# A minibinder on the strand edges of a *Methylobacterium* autotransporter protein

The binder covered a surface of short β-strands and connecting loops near the C-terminal end of the target sequence, taken from a *Methylobacterium* autotransporter-associated beta strand repeat-containing protein. All structures and changes in binding were computed, and none was measured in the laboratory.

Target: LAGGTLSVARDANLGAARGPLAFDGGTLQVTGTAFTATTRPITWSQNGGGLDIADPANTFTLAQALSGPGSLTKLGPGTLTLAGTNTYTGPTTLAAGTLLARGGQAIGDLSAVTVAAGATLALADSETVGSLAGQGRVALGAAR

Starting binder: MSEPEPLVDLRVRAREIALDGRTLRLVRPSGREVDADSDDVRGLRLDSAEREAVLRMSPDAAAALRRRLAAD

Modelled complex:
């Protein structure tokens, strides 16, 4: 994904099973509630990427490790769960909905986190971040 | 040449942090709110299990926040 937005409702819409999913500045929009996780290998470039969880009732989980200097942008009213051991250092922007951090290393320790009005960063485990800003909320003690 | 700025870690119980521009509004487990200036916070660890924010700040900033917490 190199810029732009790819909108899918099913993992199969991304092509052959287990084929890799590469983010290079683009956004994956997940629609509906049927697609809740992927086991595809994920490549996270210096340009970073975005996840748009379009349905407020959907929770989409990324358990893959995200690394490098790229940023992460969470969009849409749904929930994105980060459950991997993530070392990315670029900023984290929550534009809408909820980002659930699970596992204790789900947000890069140096990431500048911005939470927009109406968005929530929910922490199921302890997290270190570089900074917090914005108009939103951070909830401690979230359910795993 | 430059000397590291002396920073301390101040632990504050909070169930939620509401963000408002330059303000970190620490919502205590009781529901009471205590504000920290985001410009004063040089490092941040959020401990979900203990419901604590650990704020790395200058000693002067920490002392000022401690005074507001004690009035709590």
């Amino acid at each position: 994904l190199a810029g732009g937005t790819l909108s899918v409702a099913r993992d199969a819409n991304l092509g052959a099973a287990r084929g890799p999913l590469a983010f290079d500045g683009g956004t994956l929009q997940v629609t509906g509630t049927a697609f809740t996780a992927t086991t595809r290998p994920i490549t996270w470039s210096q340009n970073g990427g975005g996840l748009d969880i379009a349905d407020p009732a959907n929770t989409f989980t990324l358990a893959q490790a995200l690394s490098g200097p790229g940023s992460l942008t969470k969009l849409g009213p749904g929930t994105l769960t980060l459950a991997g051991t993530n070392t990315y250092t670029g900023p984290t922007t929550l534009a809408a909905g909820t980002l659930l951090a699970r596992g204790g290393q789900a947000i890069g320790d140096l990431s500048a986190v911005t939470v927009a009005a109406g968005a929530t960063l929910a922490l199921a485990d302890s997290e270190t971040v570089g900074s917090l800003a914005g108009q939103g909320r951070v909830a401690l003690g979230a359910a795993r | 040449m430059s000397e590291p700025e002396p920073l301390v870690d101040l632990r504050v119980r909070a169930r939620e942090i509401a963000l408002d521009g330059r303000t970190l509004r620490l919502v205590r487990p009781s529901g009471r709110e205590v504000d920290a200036d985001s410009d004063d916070v040089r490092g941040l660890r959020l401990d979900s299990a203990e419901r604590e924010a650990v704020l790395r700040m200058s000693p002067d900033a920490a002392a000022a926040l401690r005074r507001r917490l004690a009035a709590d």

Residues numbered above 100 here belong to the target, and lower numbers to the 72-residue binder. Initially, the binder's second strand made backbone hydrogen bonds with G134, G136, V138 and L140, and its fifth strand with E127 and V129. Each variant was compared with the parent sequence, the best design up to that point.

## The second strand and its surroundings

The E16→Y, R51→L variant was predicted to bind far worse, and had no reliable pose. In the parent, second-strand E16 formed a salt bridge with R137, while sixth-strand R51 grazed L140 and G141. Tyrosine could not supply that charge pairing, but either mutation might have been responsible.

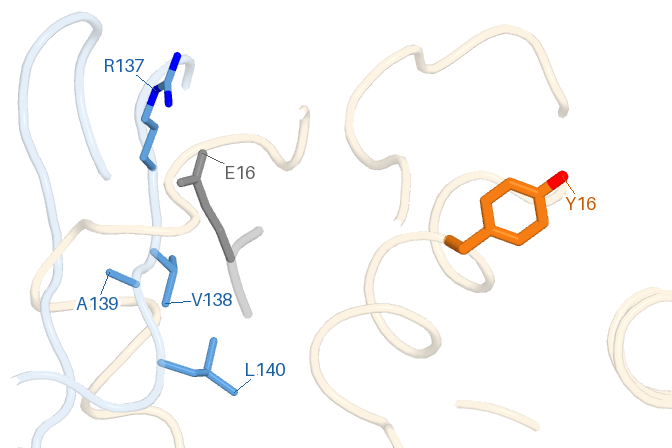
E16→Y laid onto the parent's pose near target R137 and A139, with the old side chain gray, the new one orange and target residues blue. In every panel, a dashed line is a polar contact in that particular model; the text goes by what most predictions agree on, which may be fewer bonds.

In the computational screen, A14→M, R45→Y and R51→I were together predicted to weaken binding greatly. The variant could not be placed with confidence. All three original residues had lain at the margins, A14 and R51 near L140 and R45 near S126–T128, so their contacts did not explain the loss.

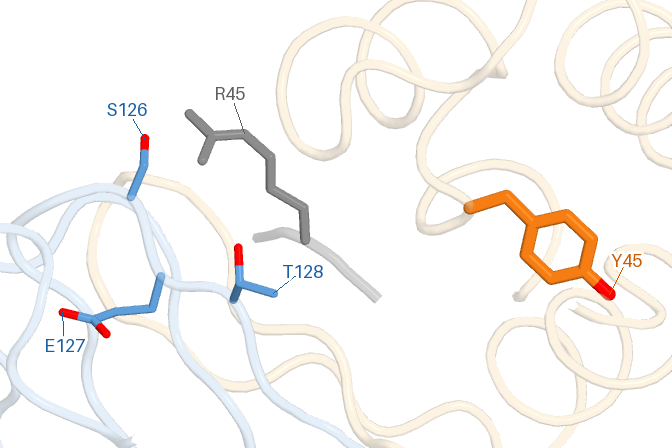
R45→Y laid onto the parent's pose beside target S126, E127 and T128.

## The fifth strand and the following loop

Given G43→R, binding was expected to improve, and this variant became the parent. Glycine had made no steady contact from the fifth strand, whereas arginine packed against T128, probably using its long aliphatic stem to cover the threonine. Elsewhere, L24 gained contact with L132, L44 with S131, and S48 with A124.

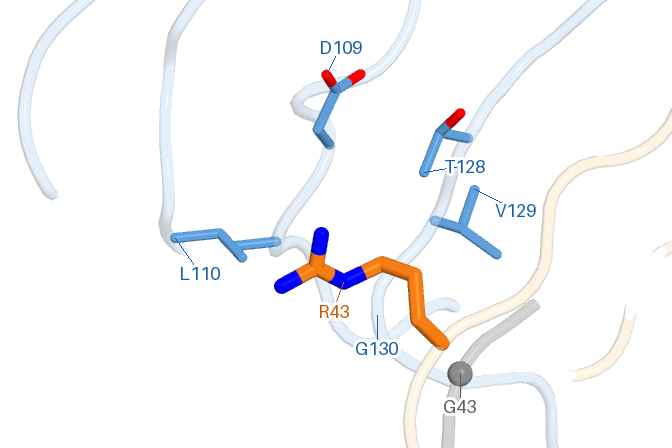
G43→R with target T128, V129 and G130.

The predicted effect of S48→R was a weaker interaction, so serine stayed. From its loop, S48 had hydrogen-bonded to the backbones of L123 and G141. Arginine kept the L123 bond and added a backbone bond to S126, but lost the G141 bond and the packing on A124, apparently a poor exchange in this parent.

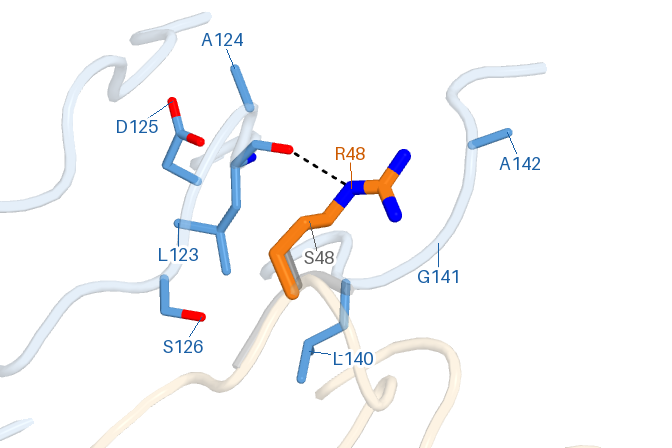
S48→R among target L123–S126 and L140–A142.

## Side chains along the paired strands

The R15→E, E16→I, I17→V, R45→Q variant was modelled as a poorer binder and dropped. R15 and I17 had bonded to L140 and V138 through their backbones, which the new residues could also do in principle, but the E16 salt bridge was necessarily lost. Without a dependable pose, the cause remained open.

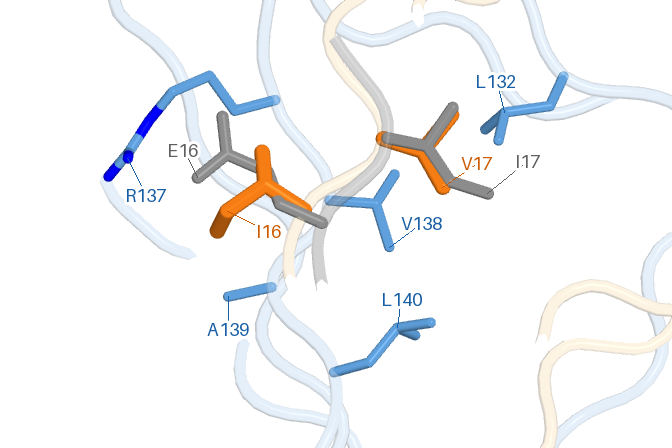
I17→V and E16→I beside target R137–L140.

Screening A14→R, L19→H and R51→K together predicted much weaker binding, with no trustworthy pose. Second-strand L19 had rested on V115 and A133–G136. A polar imidazole plausibly suited this largely nonpolar patch less well, although the two marginal mutations may also have contributed.

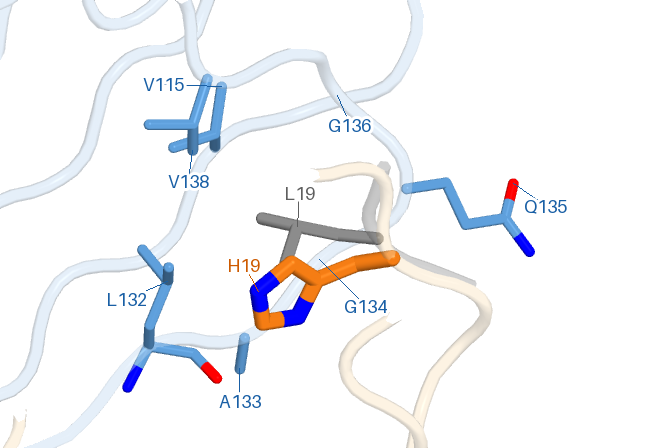
L19→H near target V115 and A133–G136.

With E16→S, L46→I and E52→K, the expected binding was diminished. Serine replaced the salt bridge to R137 with a hydrogen bond, while K52, like E52, only brushed L140. Fifth-strand I46 kept leucine's contacts with L123 and E127 and also reached L140. The lost charge pair was a possible cause, as was lost packing on S131 and A124.

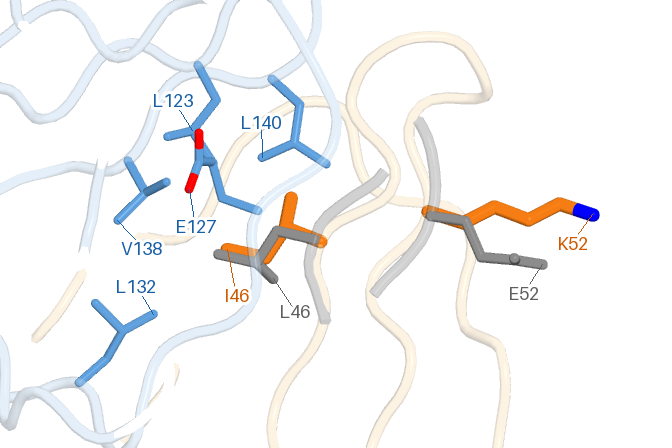
L46→I and E52→K near target L123, E127 and L140.

Together, L44→F and R45→H were predicted to strengthen the interaction, and both were carried forward. Phenylalanine kept the backbone bond to V129 and offered a broader hydrophobic face to V129, S131 and L132, although L24 lost contact with L132. Histidine hydrogen-bonded to T128, which arginine had only skimmed. Neither mutation could be credited separately.

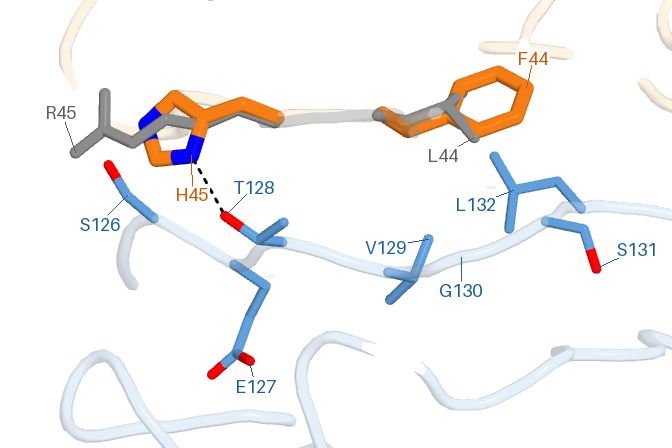
L44→F and R45→H along target S126–L132.

The E16→Q, S38→N, F44→Q variant was computed to bind far worse and yielded no convincing pose. It removed the charge facing R137 and put a polar amide against V129 and L132, either of which could have been costly. S38, in a loop, had scarcely reached L132.

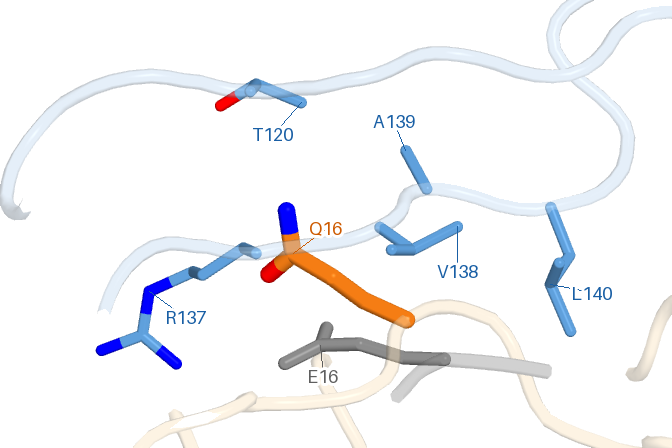
E16→Q beside target R137 and A139.

On its own, E16→W was predicted to weaken binding. Tryptophan packed on R137 and extended to A139, but formed no salt bridge. This isolated change suggested that glutamate's charge was worth more here than a large aromatic surface.

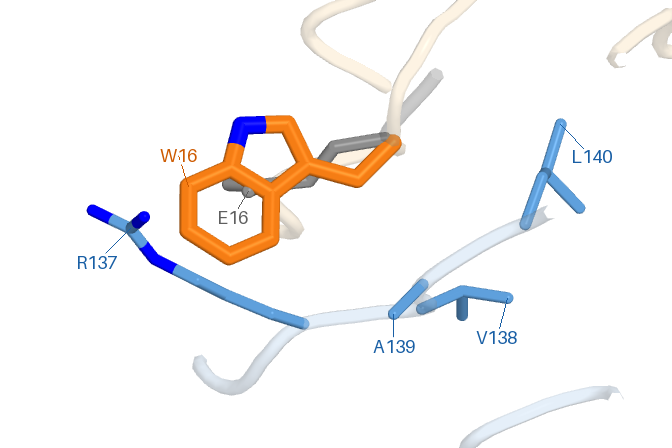
E16→W against target R137 and A139.

Given E16→L, A18→L, F44→Y and H45→Y, binding was expected to fall sharply, and the pose was uncertain. The mutations removed the salt bridge, enlarged a residue at the edge of G136 and R137, added a hydroxyl to the ring facing V129 and L132, and replaced the histidine bonded to T128. Their effects could not be separated.

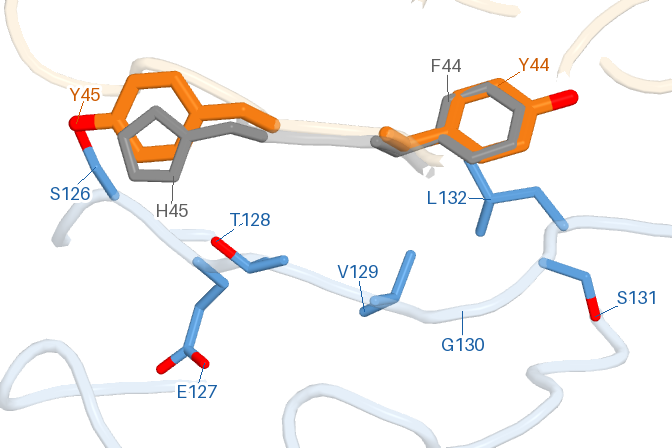
F44→Y and H45→Y along target S126–L132.

L19→M left the predicted interaction about the same, and leucine was retained. Methionine preserved the backbone bond to G136 and the packing on V115 and A133, while trading G134 and Q135 for L132 and R137. The patch appeared to accept either flexible or branched hydrophobic side chains of this size.

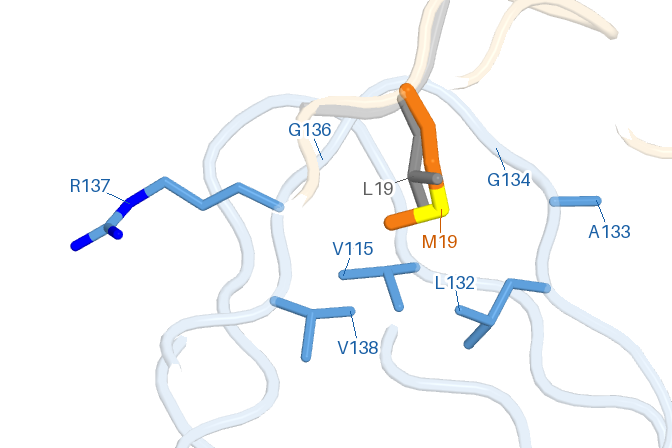
L19→M near target V115, L132, A133, G136 and R137.

## The loops and the rim of the interface

The H45→Y, S48→R, A49→D variant was predicted to bind better and became the parent. Tyrosine exchanged the T128 hydrogen bond for packing on S126 and E127. R48 hydrogen-bonded to the backbones of L123, L140 and A142, but lay close to the like-charged R144. D49 formed a salt bridge with R144, where alanine had made no steady contact. R51 also gained packing on A142 and A143, and L46 on L132.

Since S48→R alone had been unfavorable in an earlier parent, the neighboring aspartate may have made it useful by offsetting repulsion from R144. No variant isolated that effect.

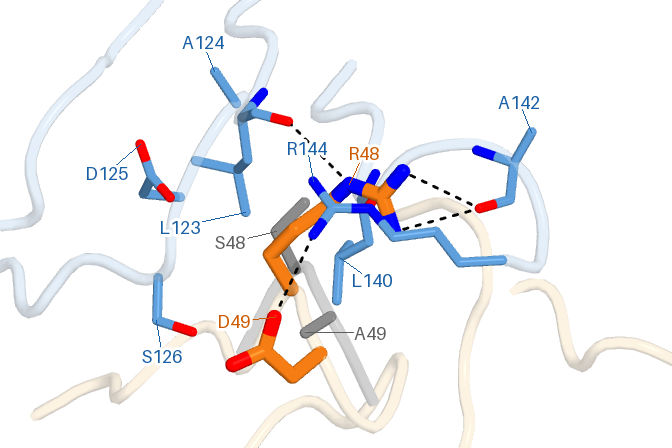
S48→R and A49→D near target L123, L140, A142 and R144.

In the screen, R15→S, E16→L and A53→V left predicted binding essentially unchanged and were not adopted. S15 kept the backbone bond to L140 and touched A143, L16 packed on R137 and A139, and V53 lost alanine's faint contact with L140. The R137 salt bridge was therefore dispensable in this setting, perhaps offset by the new packing or by R51 bonding to the A142 backbone.

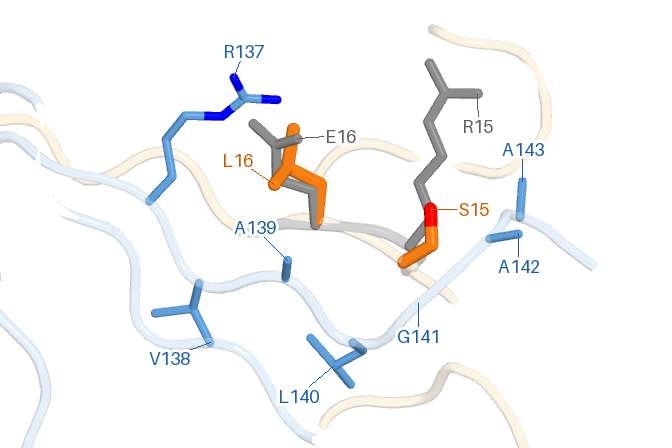
R15→S and E16→L beside target R137–A143.

With A14→V and D49→M, expected binding was greatly diminished. Valine packed more fully on L140, but methionine gave up the R144 salt bridge and merely grazed S126. Packing by E16 on R137, L46 on L132 and R48 on G141 also disappeared. This fitted a need for negative charge beside R48, though an effect of V14 could not be excluded.

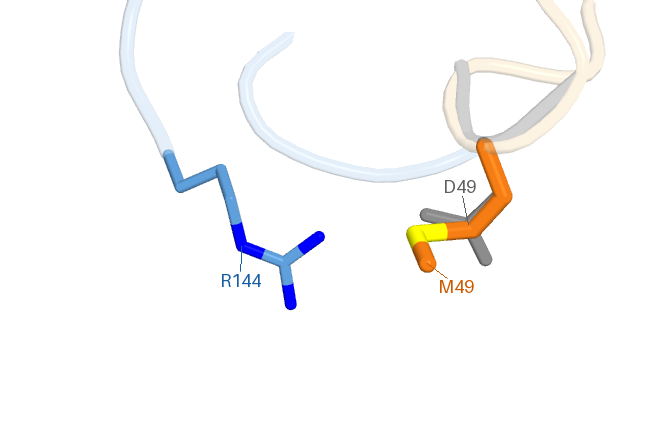
D49→M with target R144.

The combination of E3→D, R13→P, R22→G and D72→N was predicted to strengthen the interaction and was kept. Position 13 lay in the first strand and the others in loops, and none contacted the target steadily before or after. R48 gained packing on L140, but the contacts offered little explanation; an indirect effect on the binder's conformation was possible.

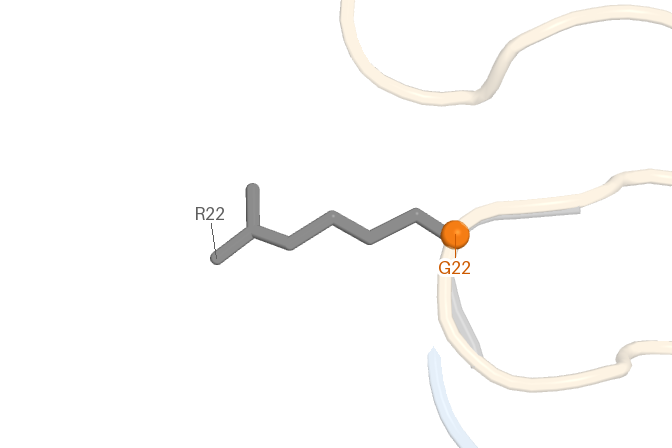
R22→G, with no target residue close enough to be drawn.

## What the target wants from a binder

The best design carried E3→D, R13→P, R22→G, G43→R, L44→F, R45→Y, S48→R, A49→D and D72→N. It was predicted to bind far better than the starting design, through a confidently modelled interface.

Final binder: MSDPEPLVDLRVPAREIALDGGTLRLVRPSGREVDADSDDVRRFYLDRDEREAVLRMSPDAAAALRRRLAAN

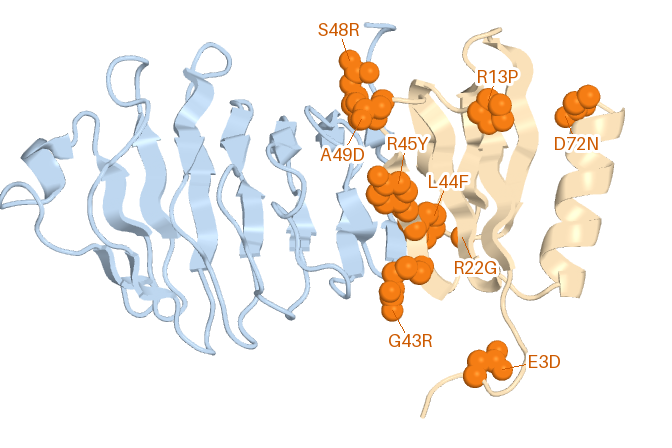
The final complex, with the target pale blue, the binder pale orange and side chains that differ from the start shown as orange spheres.

The predictions favored two backbone-paired strands supported by hydrophobic side chains: I17 against V138 and L140, leucine or methionine at 19 against V115 and A133, F44 against V129 and L132, and L46 against L123 and L132. Along the fifth strand, they favored arginine at 43 over T128 and accommodated histidine or tyrosine at 45. They also favored acidic partners for the target's arginines, with D49 facing R144 alongside R48, and E16 facing R137, although leucine at 16 was tolerated in one combination.

The clearest changes to avoid were tryptophan at 16 and arginine at 48 without supporting mutations. More polar residues at 19 or 44, and any replacement of A14 or R51, appeared only in variants predicted to bind far worse, but always alongside other mutations, so the case against each remained tentative.